# A minibinder against ribosomal protein L29

An isoleucine on a loop of bacterial 50S ribosomal protein L29 offered binders a greasy patch, next to a helical face rich in arginine and glutamine. A helical minibinder of 92 residues spanned both surfaces. All structures and binding effects described here were computed, and none was measured.

Target sequence: MSRFIGGSAGAMAREIAEGFIIVTQNTLRRFTPEELRQLQFEIDKLLTALRAEQSPTDDPLTVQKRNRKISRLTQVTQIVQTLLQQRRG

Starting binder: SAERLRAAFAEARRRVRGYREQLEYLAEGAGSDGQRRVYRIVSRELKKLARQVDALERVLPGATPEQQELLLAGLRFIDAATEFLLEILASQ

Folding the sequences together gives this model.
């Protein structure tokens, strides 16, 4: 049984971006360092793709939706990095 | 357009409702009374935001382009408030 919401790190990253799930430190508390790194890898892939989609001609709703996805992914990145740092010490 | 704005409202309503359902589950499993209290406070604030989404959406039928711009601004505010509440949860 996968610890990742959605069945895989990639599925979980997509759920985060779409704003379907809440992720707290408690959500990730029992993830191993390897699982946290896998999740971060998938988040980074999505961030790269989202930033590459940016266009000066995008309408305001498209820009808003993309910015919210980036914000959600960045927020979870901060949680992941905090947990990884705590475990190095 | 009015169709895209309607879809944005539906998406916002779905998101806020889903977050409230997740928070009720999290509150039942909270590890402390303090954590449970934060989850329930955030759920209550999301309920207020959900009512604001509903109130704004009722104005959308027949809205002029100027009214549509105001509705979009209101939705942007609600989305920002929702994301801020999630940041509070992330710090827990």

The binder met that isoleucine, target I22, with its first and third helices. Each trial made one or more swaps in the working design, the best binder up to that point.

## Trial 1: D79E

Binder D79, on helix 3, hydrogen-bonded to target Q64. Lengthening it to glutamate was predicted to improve binding greatly, and the swap entered the working design. E79 kept the bond and also lay against target R68, probably thanks to its extra methylene. Elsewhere, binder A8 met target L61, while binder R15 and A90 bonded to the backbones of target E18 and Q25.

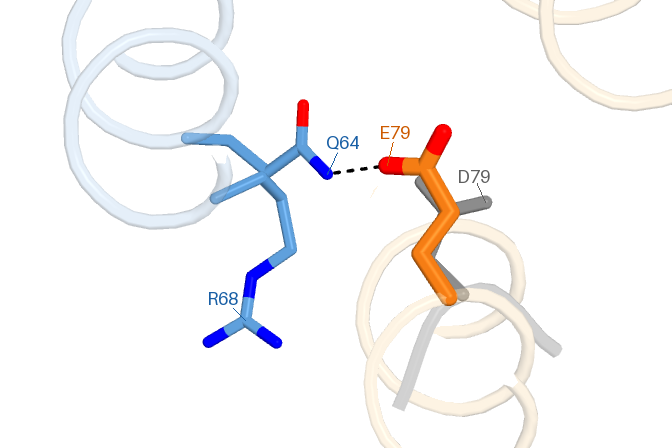
D79E beside target Q64 and R68, with the old side chain gray, the new one orange and target residues blue. Throughout, dashed lines are the polar contacts of just the one model drawn; the discussion ignores those that don't recur across predictions.

## Trial 2: A80D

Binder A80, on helix 3, only grazed target R68. Aspartate left predicted binding about the same and was not kept. D80 formed a salt bridge with R68, but the attraction may only have repaid the cost of stripping water from the charges.

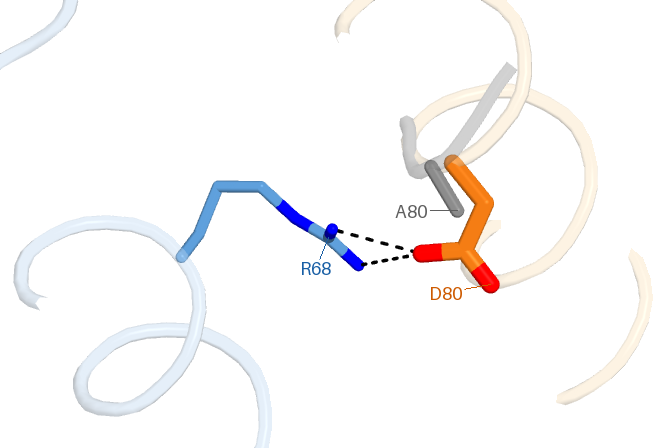
A80D beside target R68.

## Trial 3: R15E, Y19W and E79D

On helix 1, binder R15 bonded to the backbone of target E18, touched G19 and sat near the like-charged R72. Binder Y19 bonded to target G19's backbone and touched I22, while binder E79 met target Q64 and R68. Together, the swaps were predicted to impair binding severely.

W19 kept tyrosine's contacts, E15 paired with target R68 and R72, and D79 paired with R68. However, the bond to target E18 vanished, as did binder E83's salt bridge to R72. Undoing the first trial's swap probably contributed, though the effects were not separated.

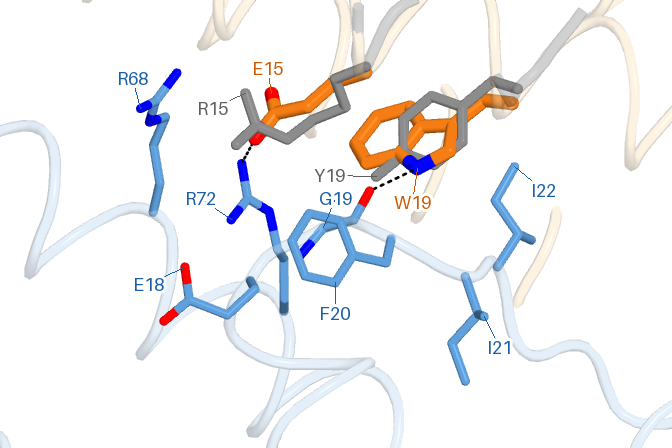
Y19W and R15E near target E18, G19, I22, R68 and R72.

## Trial 4: E83R

Binder E83, on helix 3, formed salt bridges with target R68 and R72 and a hydrogen bond with S71. Reversing its charge was predicted to impair binding heavily. No reliable bound arrangement emerged, plausibly because the neighboring arginines repelled the new one.

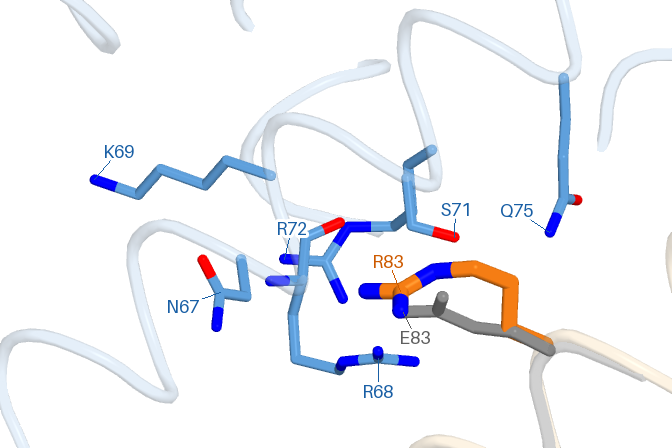
E83R, laid onto the earlier design's pose, near target R68, S71 and R72.

## Trial 5: A8W

Binder A8, on helix 1, rested against target L61. With tryptophan there, predicted binding fell sharply. W8 reached target L61, Q64 and K65, but binder L72 lost target P60 and binder A90 lost its bond to target Q25. The bulky ring may have wedged the partners out of alignment.

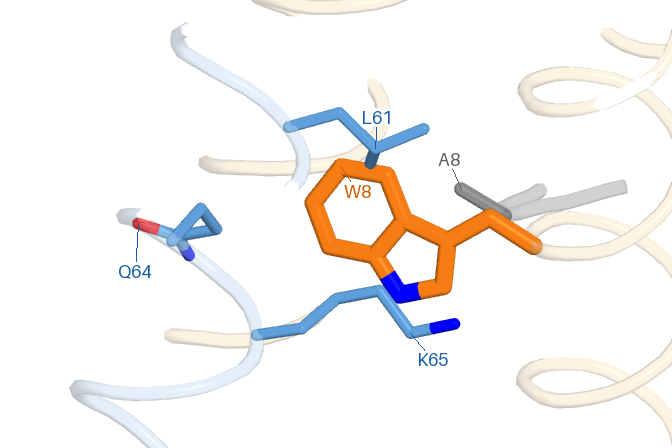
A8W beside target L61, Q64 and K65.

## Trial 6: R76G

Binder R76, on helix 3, leaned on target Q64. Removing its side chain was predicted to improve binding, so glycine joined the working design. G76 scarcely reached Q64, but the backbone of binder L72 gained a hydrogen bond to it. Shedding a long, positive side chain perhaps eased the approach to this basic face.

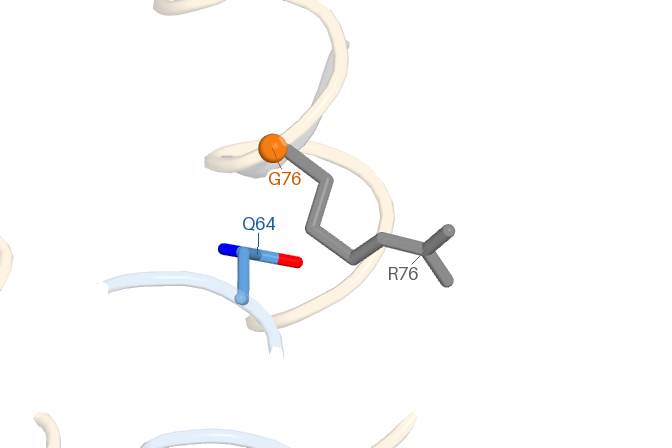
R76G beside target Q64.

## Trial 7: V16L

Binder V16, on helix 1, had no lasting contact with the target. Leucine made no appreciable difference to predicted binding and was set aside. It also stayed clear of the target, which probably explained the result, although binder E83 stopped packing against target R72.

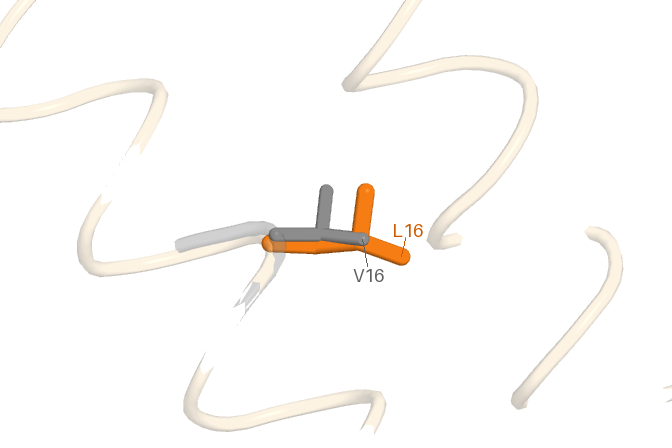
V16L, with no target residue close enough to draw.

## Trial 8: L72I

Binder L72, on helix 3, nestled against target P60, L61 and Q64, with its backbone bonded to Q64. Predicted binding held level with isoleucine, and leucine stayed. I72 packed less against Q64 but preserved the other contacts, suggesting that either hydrophobic shape suited this patch.

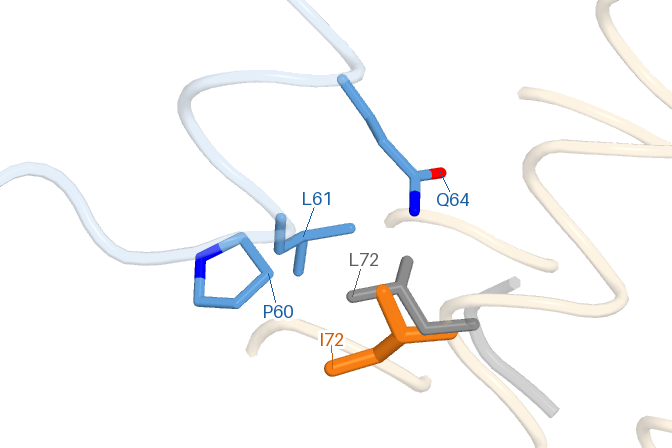
L72I beside target P60, L61 and Q64.

## Trial 9: E21R

Binder E21, on helix 1, made no persistent target contact. The charge reversal left predicted binding essentially unchanged and was dropped. R21 likewise found no partner, so its charge seemed to matter little, even though binder E83 lost its salt bridge to target R68.

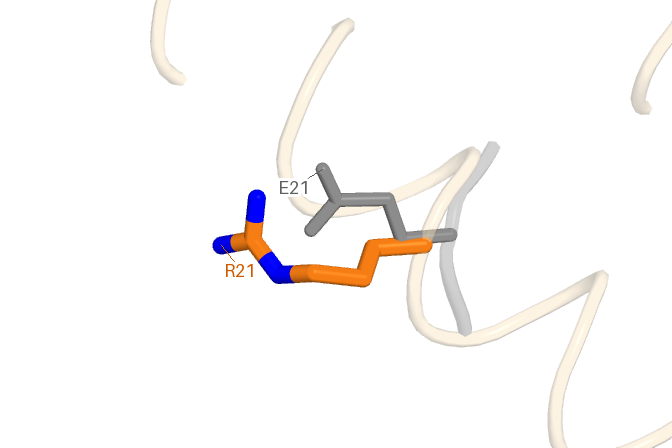
E21R, with no target residue within drawing range.

## Trial 10: Q22N, E83R and E87D

Binder Q22, on helix 1, bonded to the backbone of target F20 and I22 and packed against I21 and I22. On helix 3, binder E83 engaged target R68, S71, R72 and Q75, while binder E87 brushed target Q75 and Q78. The combination was predicted to impair binding greatly and gave no dependable pose. E83R had done as much alone, so little could be learned about the other swaps.

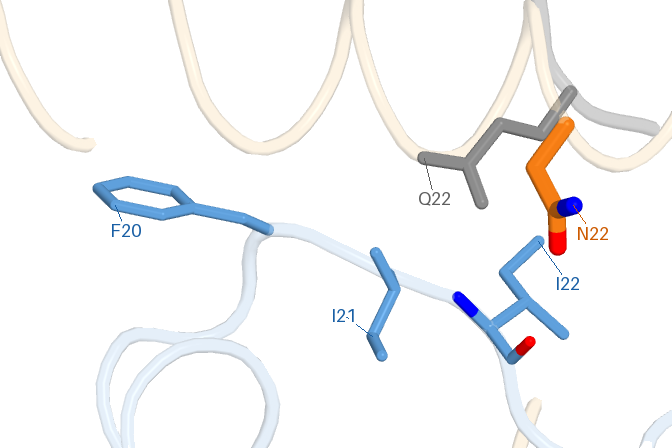
Q22N, laid onto the earlier design's pose, near target F20, I21 and I22.

## Trial 11: L23V

Binder L23, on helix 1, touched target I22. Valine was predicted to bind about equally well and was not adopted. The shorter side chain hardly reached I22, suggesting that this contact was dispensable while other binder residues covered the isoleucine.

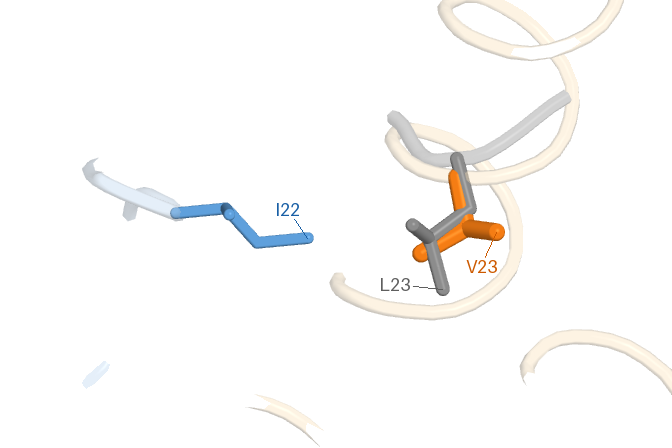
L23V beside target I22.

## Trial 12: R4A, L5Q and A8M

Early in helix 1, binder R4 formed a salt bridge with target D59, bonded to T62 and lay against L61. Binder L5 and A8 skimmed the same leucine. Swapping all three was predicted to impair binding severely, and no trustworthy complex resulted. Losing the arginine's contacts or crowding position 8 could each have contributed.

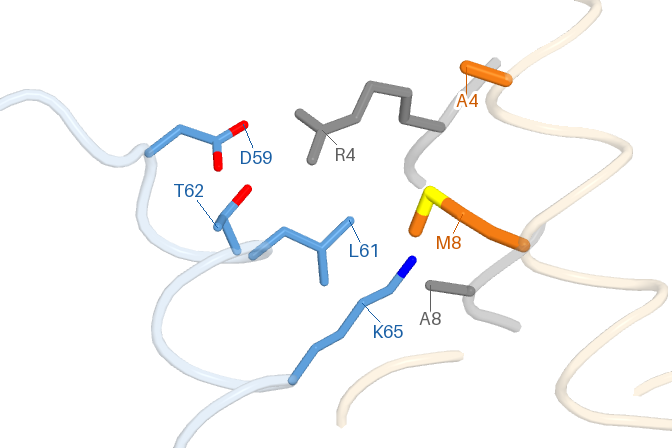
R4A and A8M near target D59, L61, T62 and K65.

## Trial 13: R15P

Binder R15 bonded to target E18's backbone and lay against G19 and R72. Proline brought a steep drop in predicted binding. P15 touched only G19, and new contacts from binder E11 to target K65 and binder E79 to target R68 did not compensate. The lost hydrogen bond was a plausible cause, compounded by proline's tendency to distort helices.

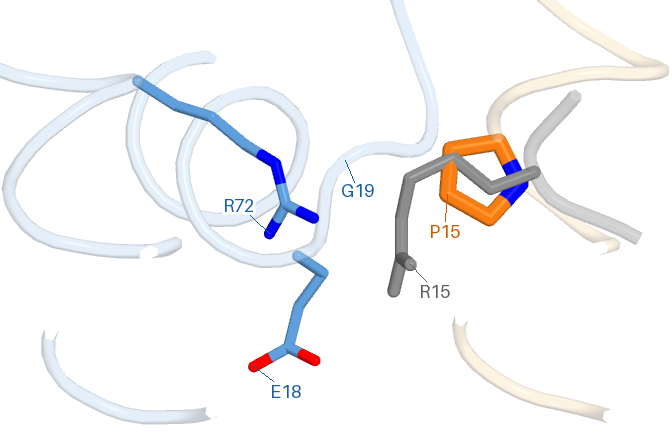
R15P beside target E18, G19 and R72.

## Trial 14: R15N, E83N and E87Q

Binder R15 reached target E18, G19 and R72, binder E83 paired with target R68 and R72, and binder E87 lightly touched target Q75 and Q78. Replacing all three with neutral amides was predicted to impair binding markedly.

N15 retained only G19. N83 still bonded to target S71 and Q75 but lost the arginines, and Q87 remained peripheral. The losses at 15 and 83 were likely causes, though their shares were unknown.

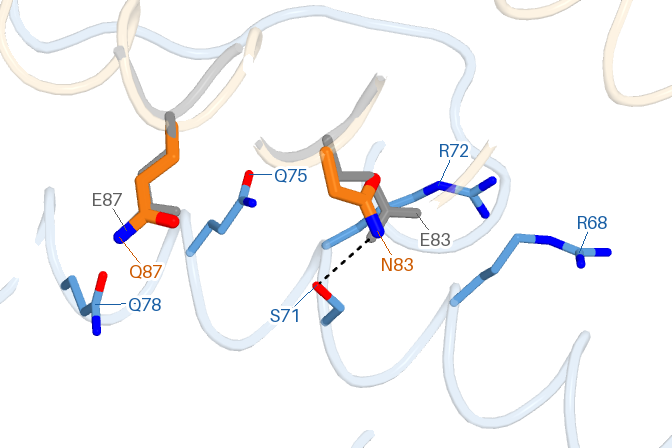
E83N and E87Q near target R68, S71, R72, Q75 and Q78.

## Trial 15: Q22W

Binder Q22 held the backbone of target F20 and I22 through hydrogen bonds. Tryptophan was predicted to impair binding substantially. W22 packed against target I5 and I22 but lost those bonds. Added hydrophobic contact apparently could not replace an amide that satisfied the loop's polar backbone.

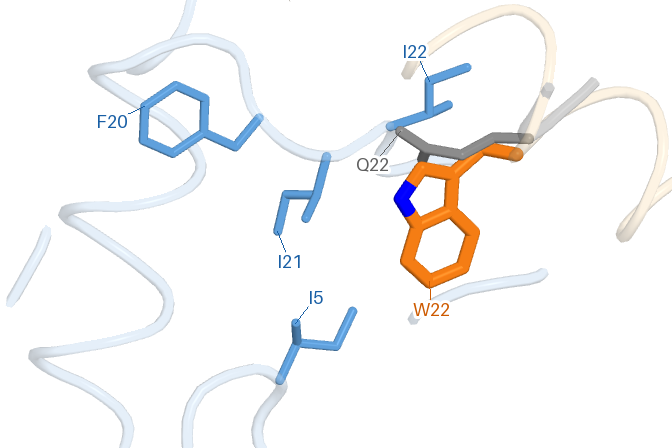
Q22W beside target I5, F20, I21 and I22.

## Trial 16: Q22R, E87P and L89P

Binder Q22 gripped the target loop's backbone. Late in helix 3, binder E87 grazed target Q75 and Q78, and binder L89 grazed target I22 and T24. Predicted binding deteriorated greatly with these swaps, and the binder found no convincing placement. Either the loss of glutamine or disruption of the helix by the prolines could have been responsible.

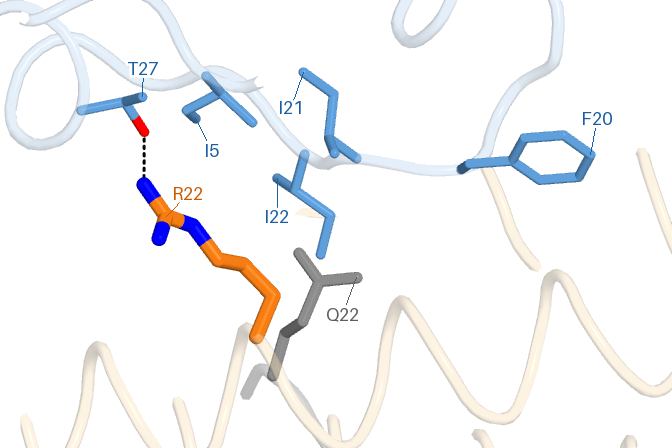
Q22R near target I5, F20, I21, I22 and T27.

## Trial 17: V16L, L26F and S91P

Binder V16 and L26, on helix 1, and S91, in the terminal loop, all lacked stable target contacts. Together, the swaps were predicted to improve binding and were carried forward.

F26 reached target I22, P91 brushed target Q25 and L16 remained out of contact, while binder E83 stopped packing against target R72. Since V16L alone had been neutral, the ring's reach or a stiffer tail seemed likelier explanations, but neither was tested separately.

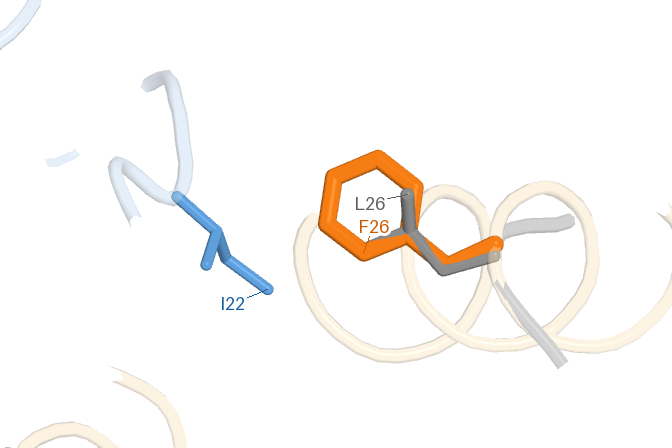
L26F beside target I22.

## The final design

The best design carried D79E, R76G, V16L, L26F and S91P, and was predicted to bind far better than the starting binder, with a confidently modelled interface.

Final binder: SAERLRAAFAEARRRLRGYREQLEYFAEGAGSDGQRRVYRIVSRELKKLARQVDALERVLPGATPEQQELLLAGLGFIEAATEFLLEILAPQ

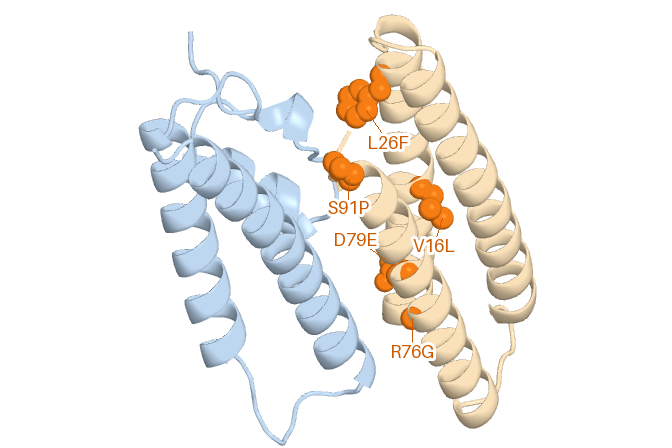
The final complex, with the target pale blue, the binder pale orange and side chains that differ from the start as orange spheres.

## What the target wanted

At the target loop, the predictions favored glutamine at binder position 22 for the backbone of F20 and I22, and arginine at 15 for the backbone of E18. Binder Y19, L23, F26, L86 and L89 surrounded target I22 with hydrophobic surface, though position 23 tolerated a smaller residue.

On the helical face, they favored glutamate at binder 83 for target R68 and R72, glutamate over aspartate at 79, and glycine over arginine at 76. Near target P60 and L61, leucine or isoleucine served at binder 72, and alanine at 8. Binder R4 paired with target D59, but was never changed alone.

The predictions argued against positive charge at binder 83, tryptophan at 8 or 22, and proline at 15. Extra salt bridges brought no assured gain, especially where established backbone hydrogen bonds were lost.